# Fitting a helical minibinder to a CBS domain protein

The target was a CBS domain protein from Bacteriovoracales, possibly one domain of a longer chain. Its binding site was mostly helical, with a broad patch of leucine, methionine and phenylalanine side chains beside a pair of arginines.

Target sequence: MNALLDLLEHTIEEMGFSAPKYVLVDDSLEKAIKLMQEHKIGSALVIDDKVHLKGILTERDVLMKVAAREISLQDKVSQFMTKNPMTVKTNESVFIALAIMSREGFRHLPIVNFDGKPVGIISMKDVMGYFANHLHERI

The binder had 68 residues and laid two helices across this site.

Starting sequence: SEEEEREKLKELLSALEEFLEFLKRDREELRRRIGGGMSPAARKEEIEIEELMASVKRFIKQVKKALQ

Predicted complex (target, then binder):
């Protein structure tokens, strides 16, 4: 099917993505939770002062790690984040992002530019919605 | 080539089936940890997993149809 194969070759840049929401490595867990709630997002990127990607924190991480441990909301996000996550570049295919998320068991994946700076987040929900919309347009 | 295209579709199908199995395990772990006293946050998470599973299943069907 040519339409399906064409979608697999689409780049992450062609698909499009929103700018990510950031917290710093030394920010409190409370700040990250408020950020995700305020923007109604499932994840936030954790960066250093030079905007280097250090981690990712998800709502699932908060649900499972914080609630089970009675941990202080004043603790640093760096204590709970997934450190040094796998990433994709803007010029890589949506298929590559899907493959990474599928094989590694991630629902969210940071997007970086050629300098390694974070520019977005892609989720499997985004990928599935993108594919559904494009296949629907062919009817 | 047609052989390369078919192989790419098979790789896609394999990846989607692996992701579906991941989602099943992820939902089981959530249910096990939360049990019957589910918080609003846990209910939202379960619903999101189930909706994503449904989307992945629909796309698996389309890929299988393209391979047949």
């Amino acid at each position: 099917m040519n339409a399906l194969l064409d979608l697999l070759e689409h780049t992450i840049e062609e698909m499009g993505f929103s700018a990510p929401k950031y917290v710093l490595v030394d920010d409190s867990l409370e700040k990250a939770i408020k950020l995700m709630q305020e923007h109604k997002i499932g994840s936030a990127l954790v960066i250093d002062d030079k905007v280097h990607l250090k981690g990712i924190l998800t709502e699932r991480d908060v649900l499972m790690k914080v609630a089970a441990r009675e941990i202080s909301l004043q603790d640093k996000v760096s204590q709970f984040m997934t450190k040094n996550p796998m990433t994709v570049k803007t010029n890589e295919s949506v298929f590559i992002a899907l493959a990474i998320m599928s094989r590694e068991g991630f629902r969210h994946l940071p997007i970086v530019n050629f300098d390694g700076k974070p520019v977005g987040i892609i989720s499997m929900k985004d990928v599935m919605g993108y594919f559904a919309n494009h296949l629907h347009e062919r009817i | 080539s047609e052989e390369e295209e078919r192989e790419k579709l098979k790789e896609l199908l394999s990846a989607l089936e692996e992701f579906l199995e991941f989602l099943k395990r992820d939902r089981e772990e959530l249910r096990r940890r939360i049990g019957g006293g589910m918080s609003p946050a846990a209910r939202k998470e379960e619903i999101e997993i189930e909706e994503l599973m449904a989307s992945v299943k629909r796309f698996i069907k389309q890929v299988k149809k393209a391979l047949q």

All structures and binding outcomes described here came from computation, and none was measured. Each variant was made from the working design, the best so far, and compared with it. Substitutions always refer to the binder.

## The center of the interface and its margins

The first variant was E18->A/F19->V/V63->F. Binder F19 rested against target M101, S102 and M124, while E18 grazed target S102 and R103, and V63 grazed target L4. Binding was expected to stay about the same, so the starting design remained. V19 still reached target S102 and M124, F63 packed on target L4, and binder F22 gained contacts that may have made up for the missing ring.

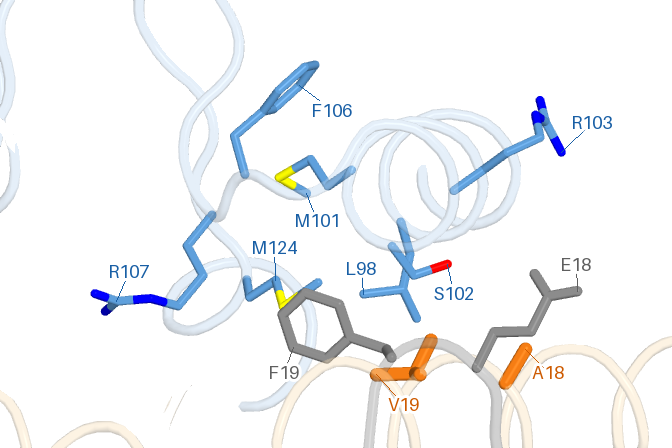
F19->V and E18->A near target M101, S102 and M124, with old side chains gray, new ones orange and target residues blue. Here and below, any dashes link polar atoms that lie close in one sampled model; the text follows the consensus of the predictions, so the two can differ.

E45->R/L52->K changed the second helix. Binder E45 had formed salt bridges with target R60 and R107, and L52 had lain against target R107 and M124. The pair was expected to hurt badly and was dropped. The binder could no longer be placed reliably, plausibly because both new positive charges faced the target's arginines.

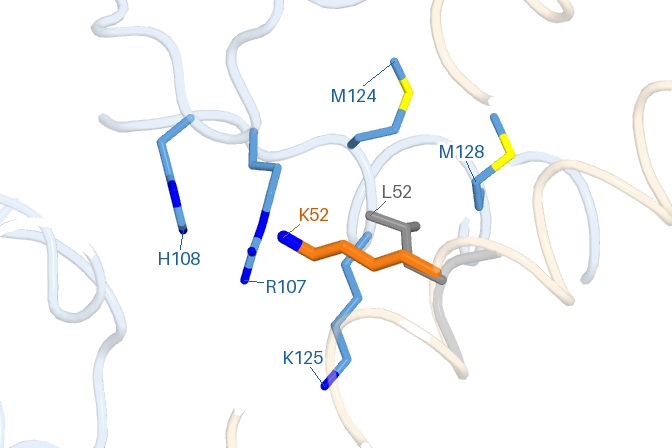
L52->K, overlaid on the earlier design's pose, near target R107, M124 and K125.

F19->S/E48->N/L52->A replaced two binder residues that touched target M124, along with E48, which sat near the like charge of target E59. It was expected to hurt a great deal. S19 hydrogen-bonded to target S102 and N48 brushed target R107, but A52 made no lasting contact. Losing two hydrophobic side chains probably outweighed any relief from repulsion.

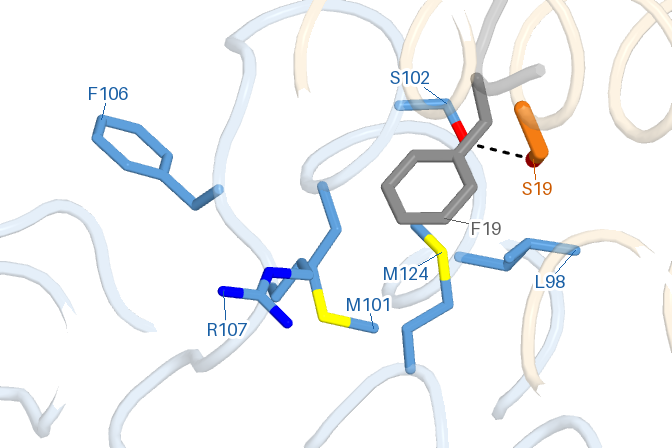
F19->S beside target M101, S102 and M124.

In E18->D/L52->F, the glutamate skimming target S102 and R103 was shortened, and the leucine on target R107 and M124 was enlarged. This was expected to hurt severely. F52 touched target M124 and K125 but left R107, while D18 stayed marginal. A poorly fitting ring at position 52 seemed the likelier cause, though it was not tested alone.

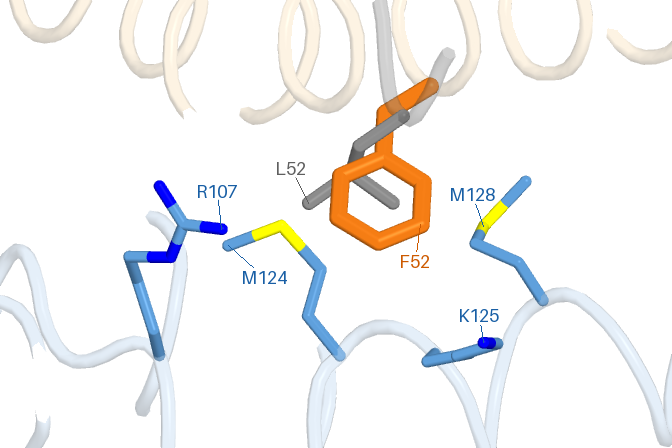
L52->F among target R107, M124, K125 and M128.

E5->D/E18->A trimmed one glutamate lying on target L5 and another near target S102 and R103. Little change was expected, and the starting design stayed. D5 kept its contact and binder K8 joined it on target L5, suggesting that neither glutamate was essential.

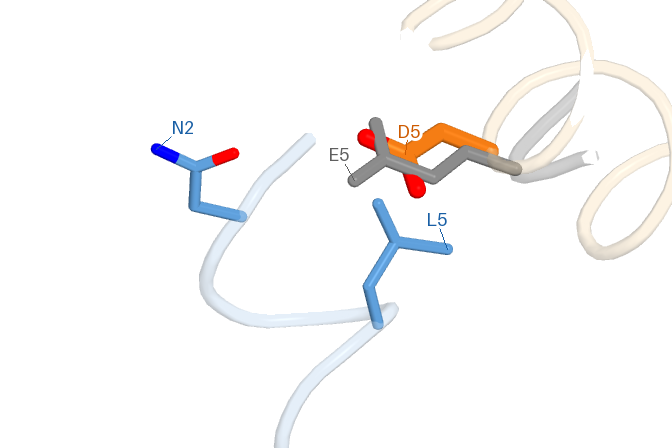
E5->D next to target N2 and L5.

## Along the first helix

F19->A/I34->Y removed the ring on target M101, S102 and M124 and replaced an isoleucine with no stable contact. The combination was expected to help and became the working design. A19 still touched target M124, while Y34 packed against target L63 and hydrogen-bonded to its backbone. Binder A15, E18 and F22 gained contacts with target A99, R103 and F106, respectively. The helix may have settled better with alanine, or benefited from the tyrosine at its end.

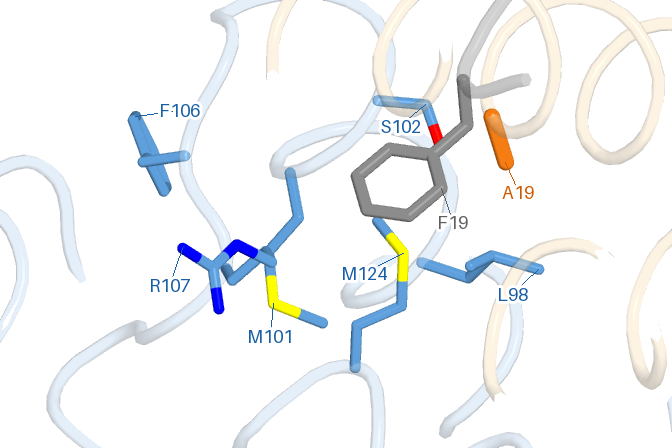
F19->A facing target M101, S102 and M124.

Next came K8->R/E17->Q. Binder K8 only brushed target L5, L8 and E9, and E17 had no steady partner. The variant was expected to make little difference and was not kept. R8 formed a salt bridge with target E9, but such pairs often add little when water competes for them.

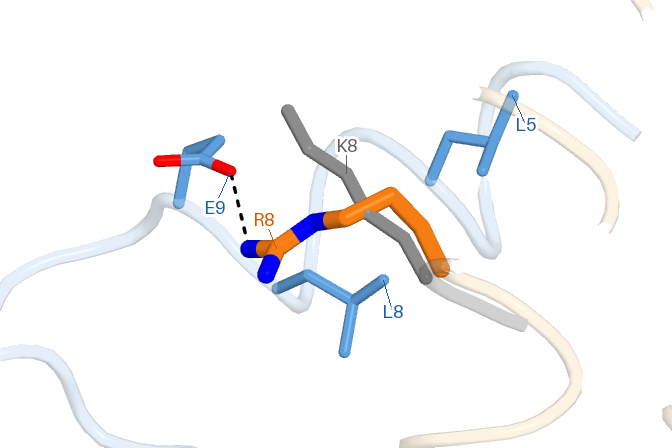
K8->R near target L5, L8 and E9.

E11->D/F22->Y/Y34->M altered a light contact with target F95, the ring on target G105, F106, R107 and M124, and the tyrosine on target L63. It was expected neither to help nor to hurt. Y22 kept the same partners, while M34 lost the hydrogen bond and made only glancing contacts. That cast doubt on the tyrosine as the sole source of the earlier gain.

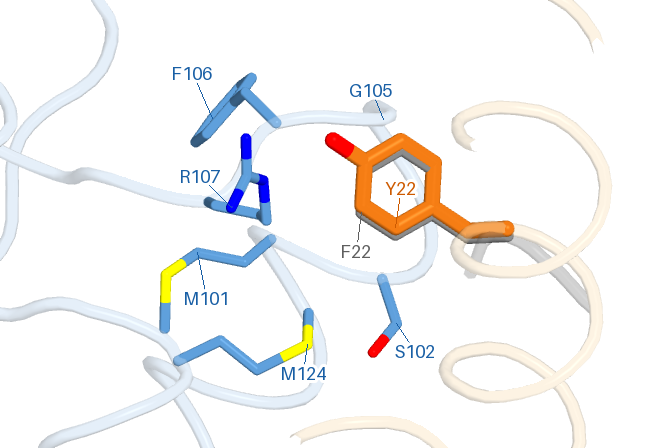
F22->Y against target G105, F106, R107 and M124.

## The hydrophobic patch

A15->I/L23->M/F59->N involved both helices. Binder A15 touched target F95 and A99, L23 touched target R107 and M124, and F59 covered target M128, F131, A132 and L135. The set was expected to hurt. I15 added target L98 and R103, but M23 lost its contacts, and N59 traded most of the ring's packing for backbone hydrogen bonds. Reduced hydrophobic cover was a likely cost.

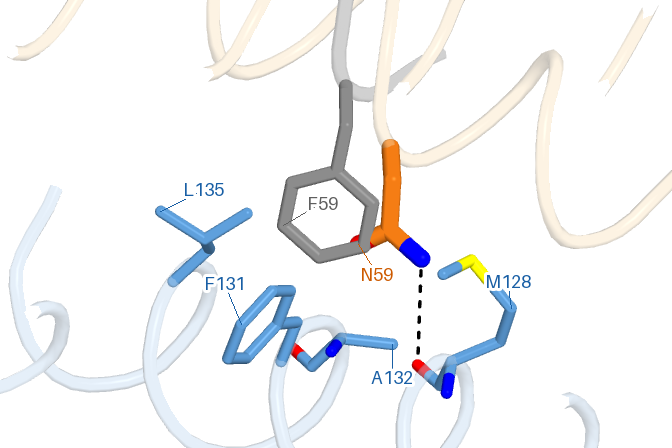
F59->N beside target M128, F131, A132 and L135.

K8->R/A15->V/E21->R changed the lysine skimming target L5, L8 and E9, the alanine on target F95 and A99, and a glutamate without a stable partner. Together they were expected to help, and all three entered the working design. V15 added target L98, R8 packed on target L8 and paired with E9, and R21 remained free. Since K8->R had been in a neutral variant, fuller packing by valine was a reasonable explanation, although the added positive charge could also have mattered.

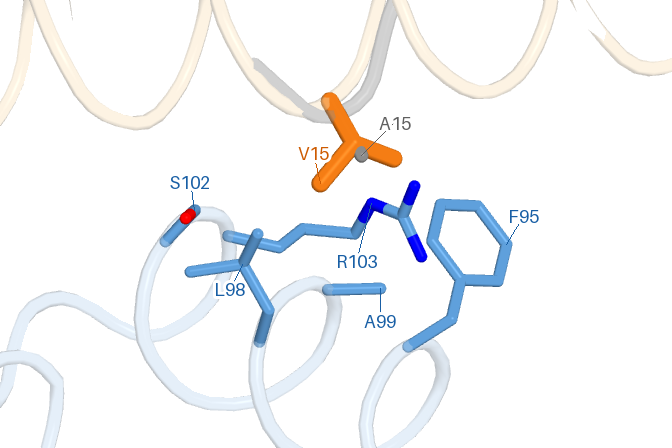
A15->V among target F95, L98 and A99.

L12->Y/L30->Q replaced a leucine on target L8 and F95 and another grazing target R60 and L63. These substitutions were expected to hurt. Y12 reached more of the target and hydrogen-bonded to its E9, yet binder R8, V15 and A19 lost their packing on target L8, L98 and M124, respectively. The bulky ring may have displaced its own helix.

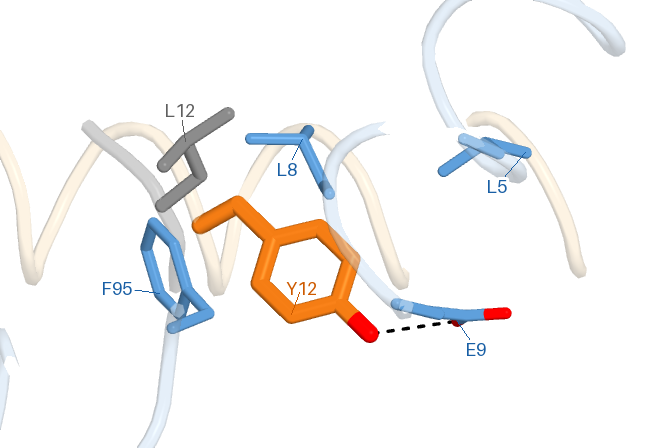
L12->Y near target L5, L8, E9 and F95.

Before R8->W/L9->I, the arginine engaged target L8 and E9, and the leucine lay on target L4 and L5. No real change was expected, and the working design stood. W8 gave up the salt bridge while I9 added target M1, again suggesting that this bridge was optional.

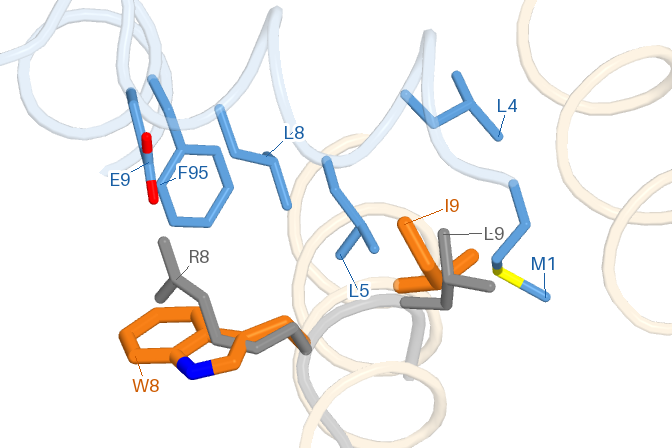
L9->I and R8->W beside target M1, L4, L5 and E9.

## Around the target's arginines

A19->F/D26->E/E45->Q restored the ring where alanine touched target M124 and altered two acids that each bridged target R60 and R107. The variant was expected to hurt. E26 kept both salt bridges, Q45 had only a hydrogen bond to target R107 in their place, and F19 met target L98, M124 and M128 as binder L23 lost its packing. Either the lost charge or crowding by the ring could have been responsible.

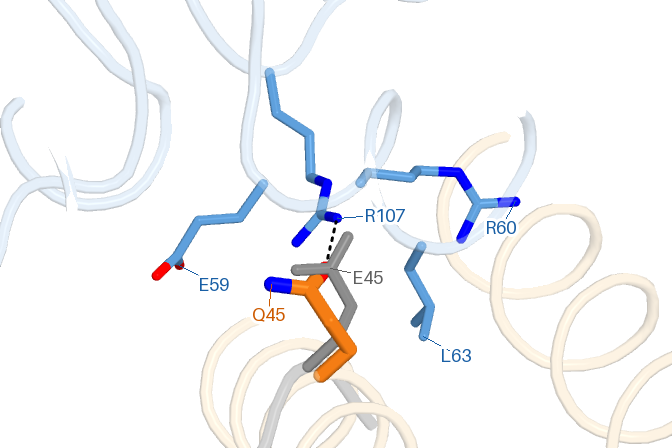
E45->Q near target E59, R60, L63 and R107.

E48->H/L52->I swapped a glutamate just reaching target R107 and K125 and the leucine on target M124, K125 and M128. Binding was expected to hold level, and neither substitution was adopted. H48 leaned on target K125, and I52 retained target M124 and K125. Isoleucine probably served because it resembles leucine in size and hydrophobicity.

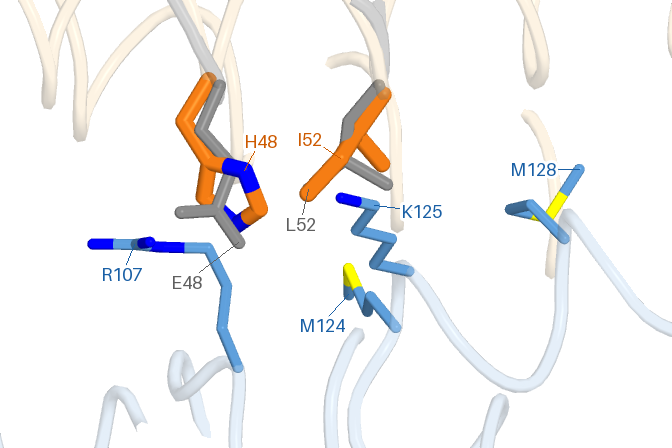
L52->I and E48->H facing target R107, M124, K125 and M128.

F22->G/R33->A removed the ring on target G105, F106, R107 and M124, plus an arginine that packed on target M64 and bonded to its backbone. The expected effect was negligible. G22 had no lasting contact, while A33 still touched target M64. Binder V15 and E18 picked up target S102, but the contacts did not readily explain why so large a loss was tolerated.

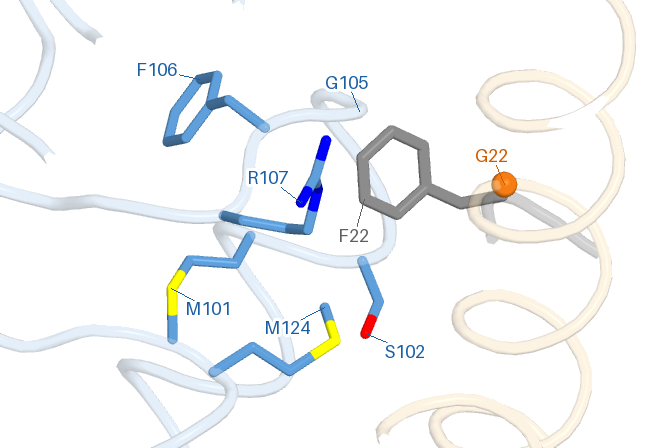
F22->G beside target G105, F106, R107 and M124.

D26->S/R33->A/S39->T changed the aspartate bridging target R60 and R107, the arginine on target M64, and a loop serine grazing target L63. It was expected to leave binding much as it was. S26 kept a backbone hydrogen bond with target R60 but lost both salt bridges, perhaps affordable because binder E45 remained to pair with the arginines.

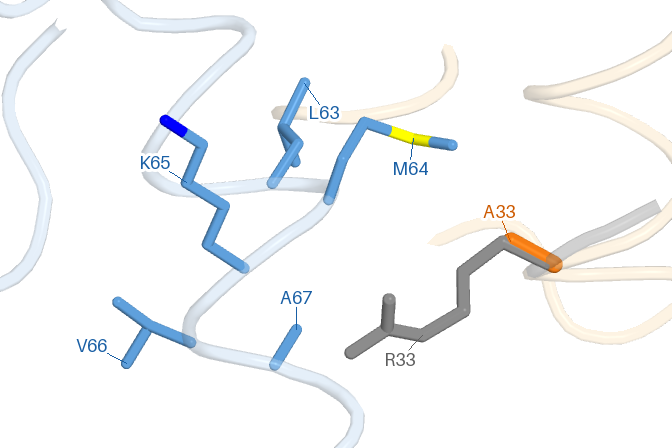
R33->A near target L63, M64 and A67.

## The rim and the second helix

F22->Q/A66->E put polar side chains in place of the ring spanning target G105 to R107 and M124 and the alanine on target M1. Neither benefit nor harm was expected. Q22 held only target G105, while E66 touched target M1 and L4. Position 22 again seemed not to need an aromatic ring.

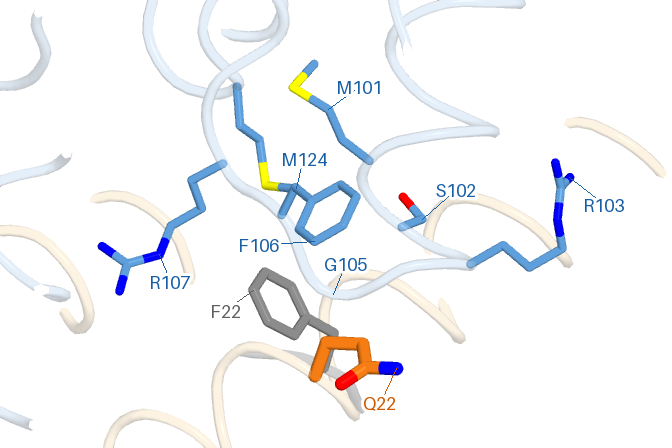
F22->Q next to target S102, G105, F106 and R107.

R33->A/I47->Q/A66->L replaced the arginine on target M64, an isoleucine without steady contacts, and the alanine on target M1. Expected binding was essentially unchanged, and the working design stayed. A33 kept target M64, Q47 remained free, and L66 only skimmed target N2 and L4, consistent with a tolerant rim.

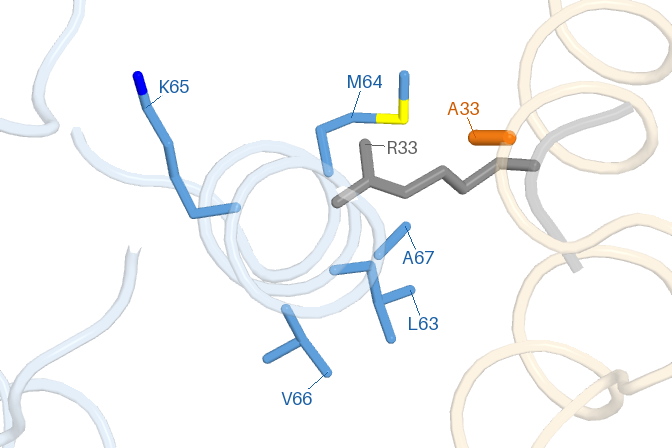
R33->A alongside target L63, M64 and K65.

L52->E/S55->A/V56->P changed the leucine on target M124, K125 and M128, a serine brushing target M128, and a valine packed against it. The trio was expected to hurt and was discarded. E52 kept its neighbors and bridged to target R107, A55 reached target A132, and P56 stayed on target M128, but binder A19 and L23 lost target M124. Burying a charge, or putting proline within a helix, may have cost more than the bridge returned.

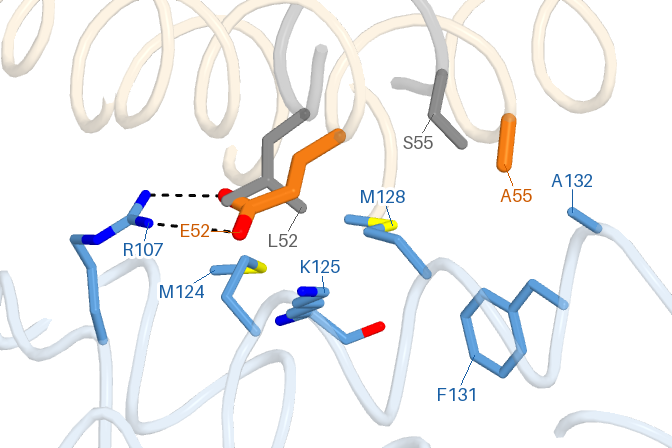
L52->E and S55->A near target R107, K125, M128 and A132.

## What the target wants from a binder

The best design carried K8->R/A15->V/F19->A/E21->R/I34->Y. It was predicted to bind better than the start, with a confidently modelled interface.

Final sequence: SEEEERERLKELLSVLEEALRFLKRDREELRRRYGGGMSPAARKEEIEIEELMASVKRFIKQVKKALQ

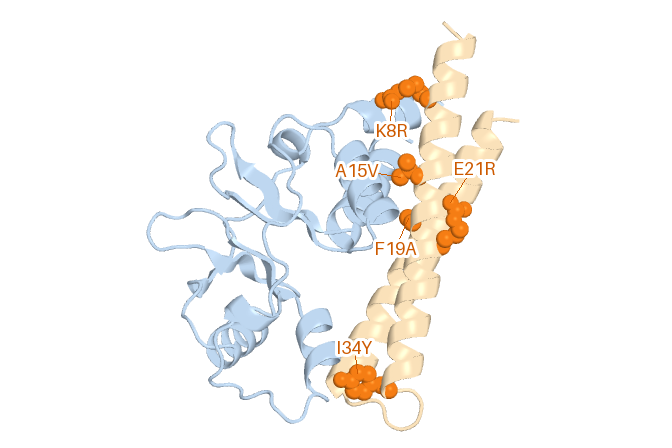
The whole final complex, with the target pale blue, the binder pale orange and side chains that differ from the start as orange spheres.

The predictions favored hydrophobic side chains of well-matched size, although substitutions always came in groups, so individual roles remained inferences. On the binder's first helix, that meant leucine at 12 against target L8 and F95, valine at 15 against target F95, L98 and A99, and a small alanine at 19 beside leucine at 23, over target M124. On the second, it meant leucine or isoleucine at 52, valine at 56 and phenylalanine at 59, covering the target from M124 to L135.

They also favored an acid at binder position 45, facing target R60 and R107. Binder positions 8, 22, 33, 34 and 66 were more forgiving, and position 26 could lose its charge.

Variants predicted to bind less well carried a charged, tiny or aromatic residue at 52, no acid at 45, tyrosine at 12, asparagine at 59 or proline at 56. Several gained hydrogen bonds or salt bridges and still fell behind, so the predictions favored preserving the hydrophobic fit before adding polar contacts.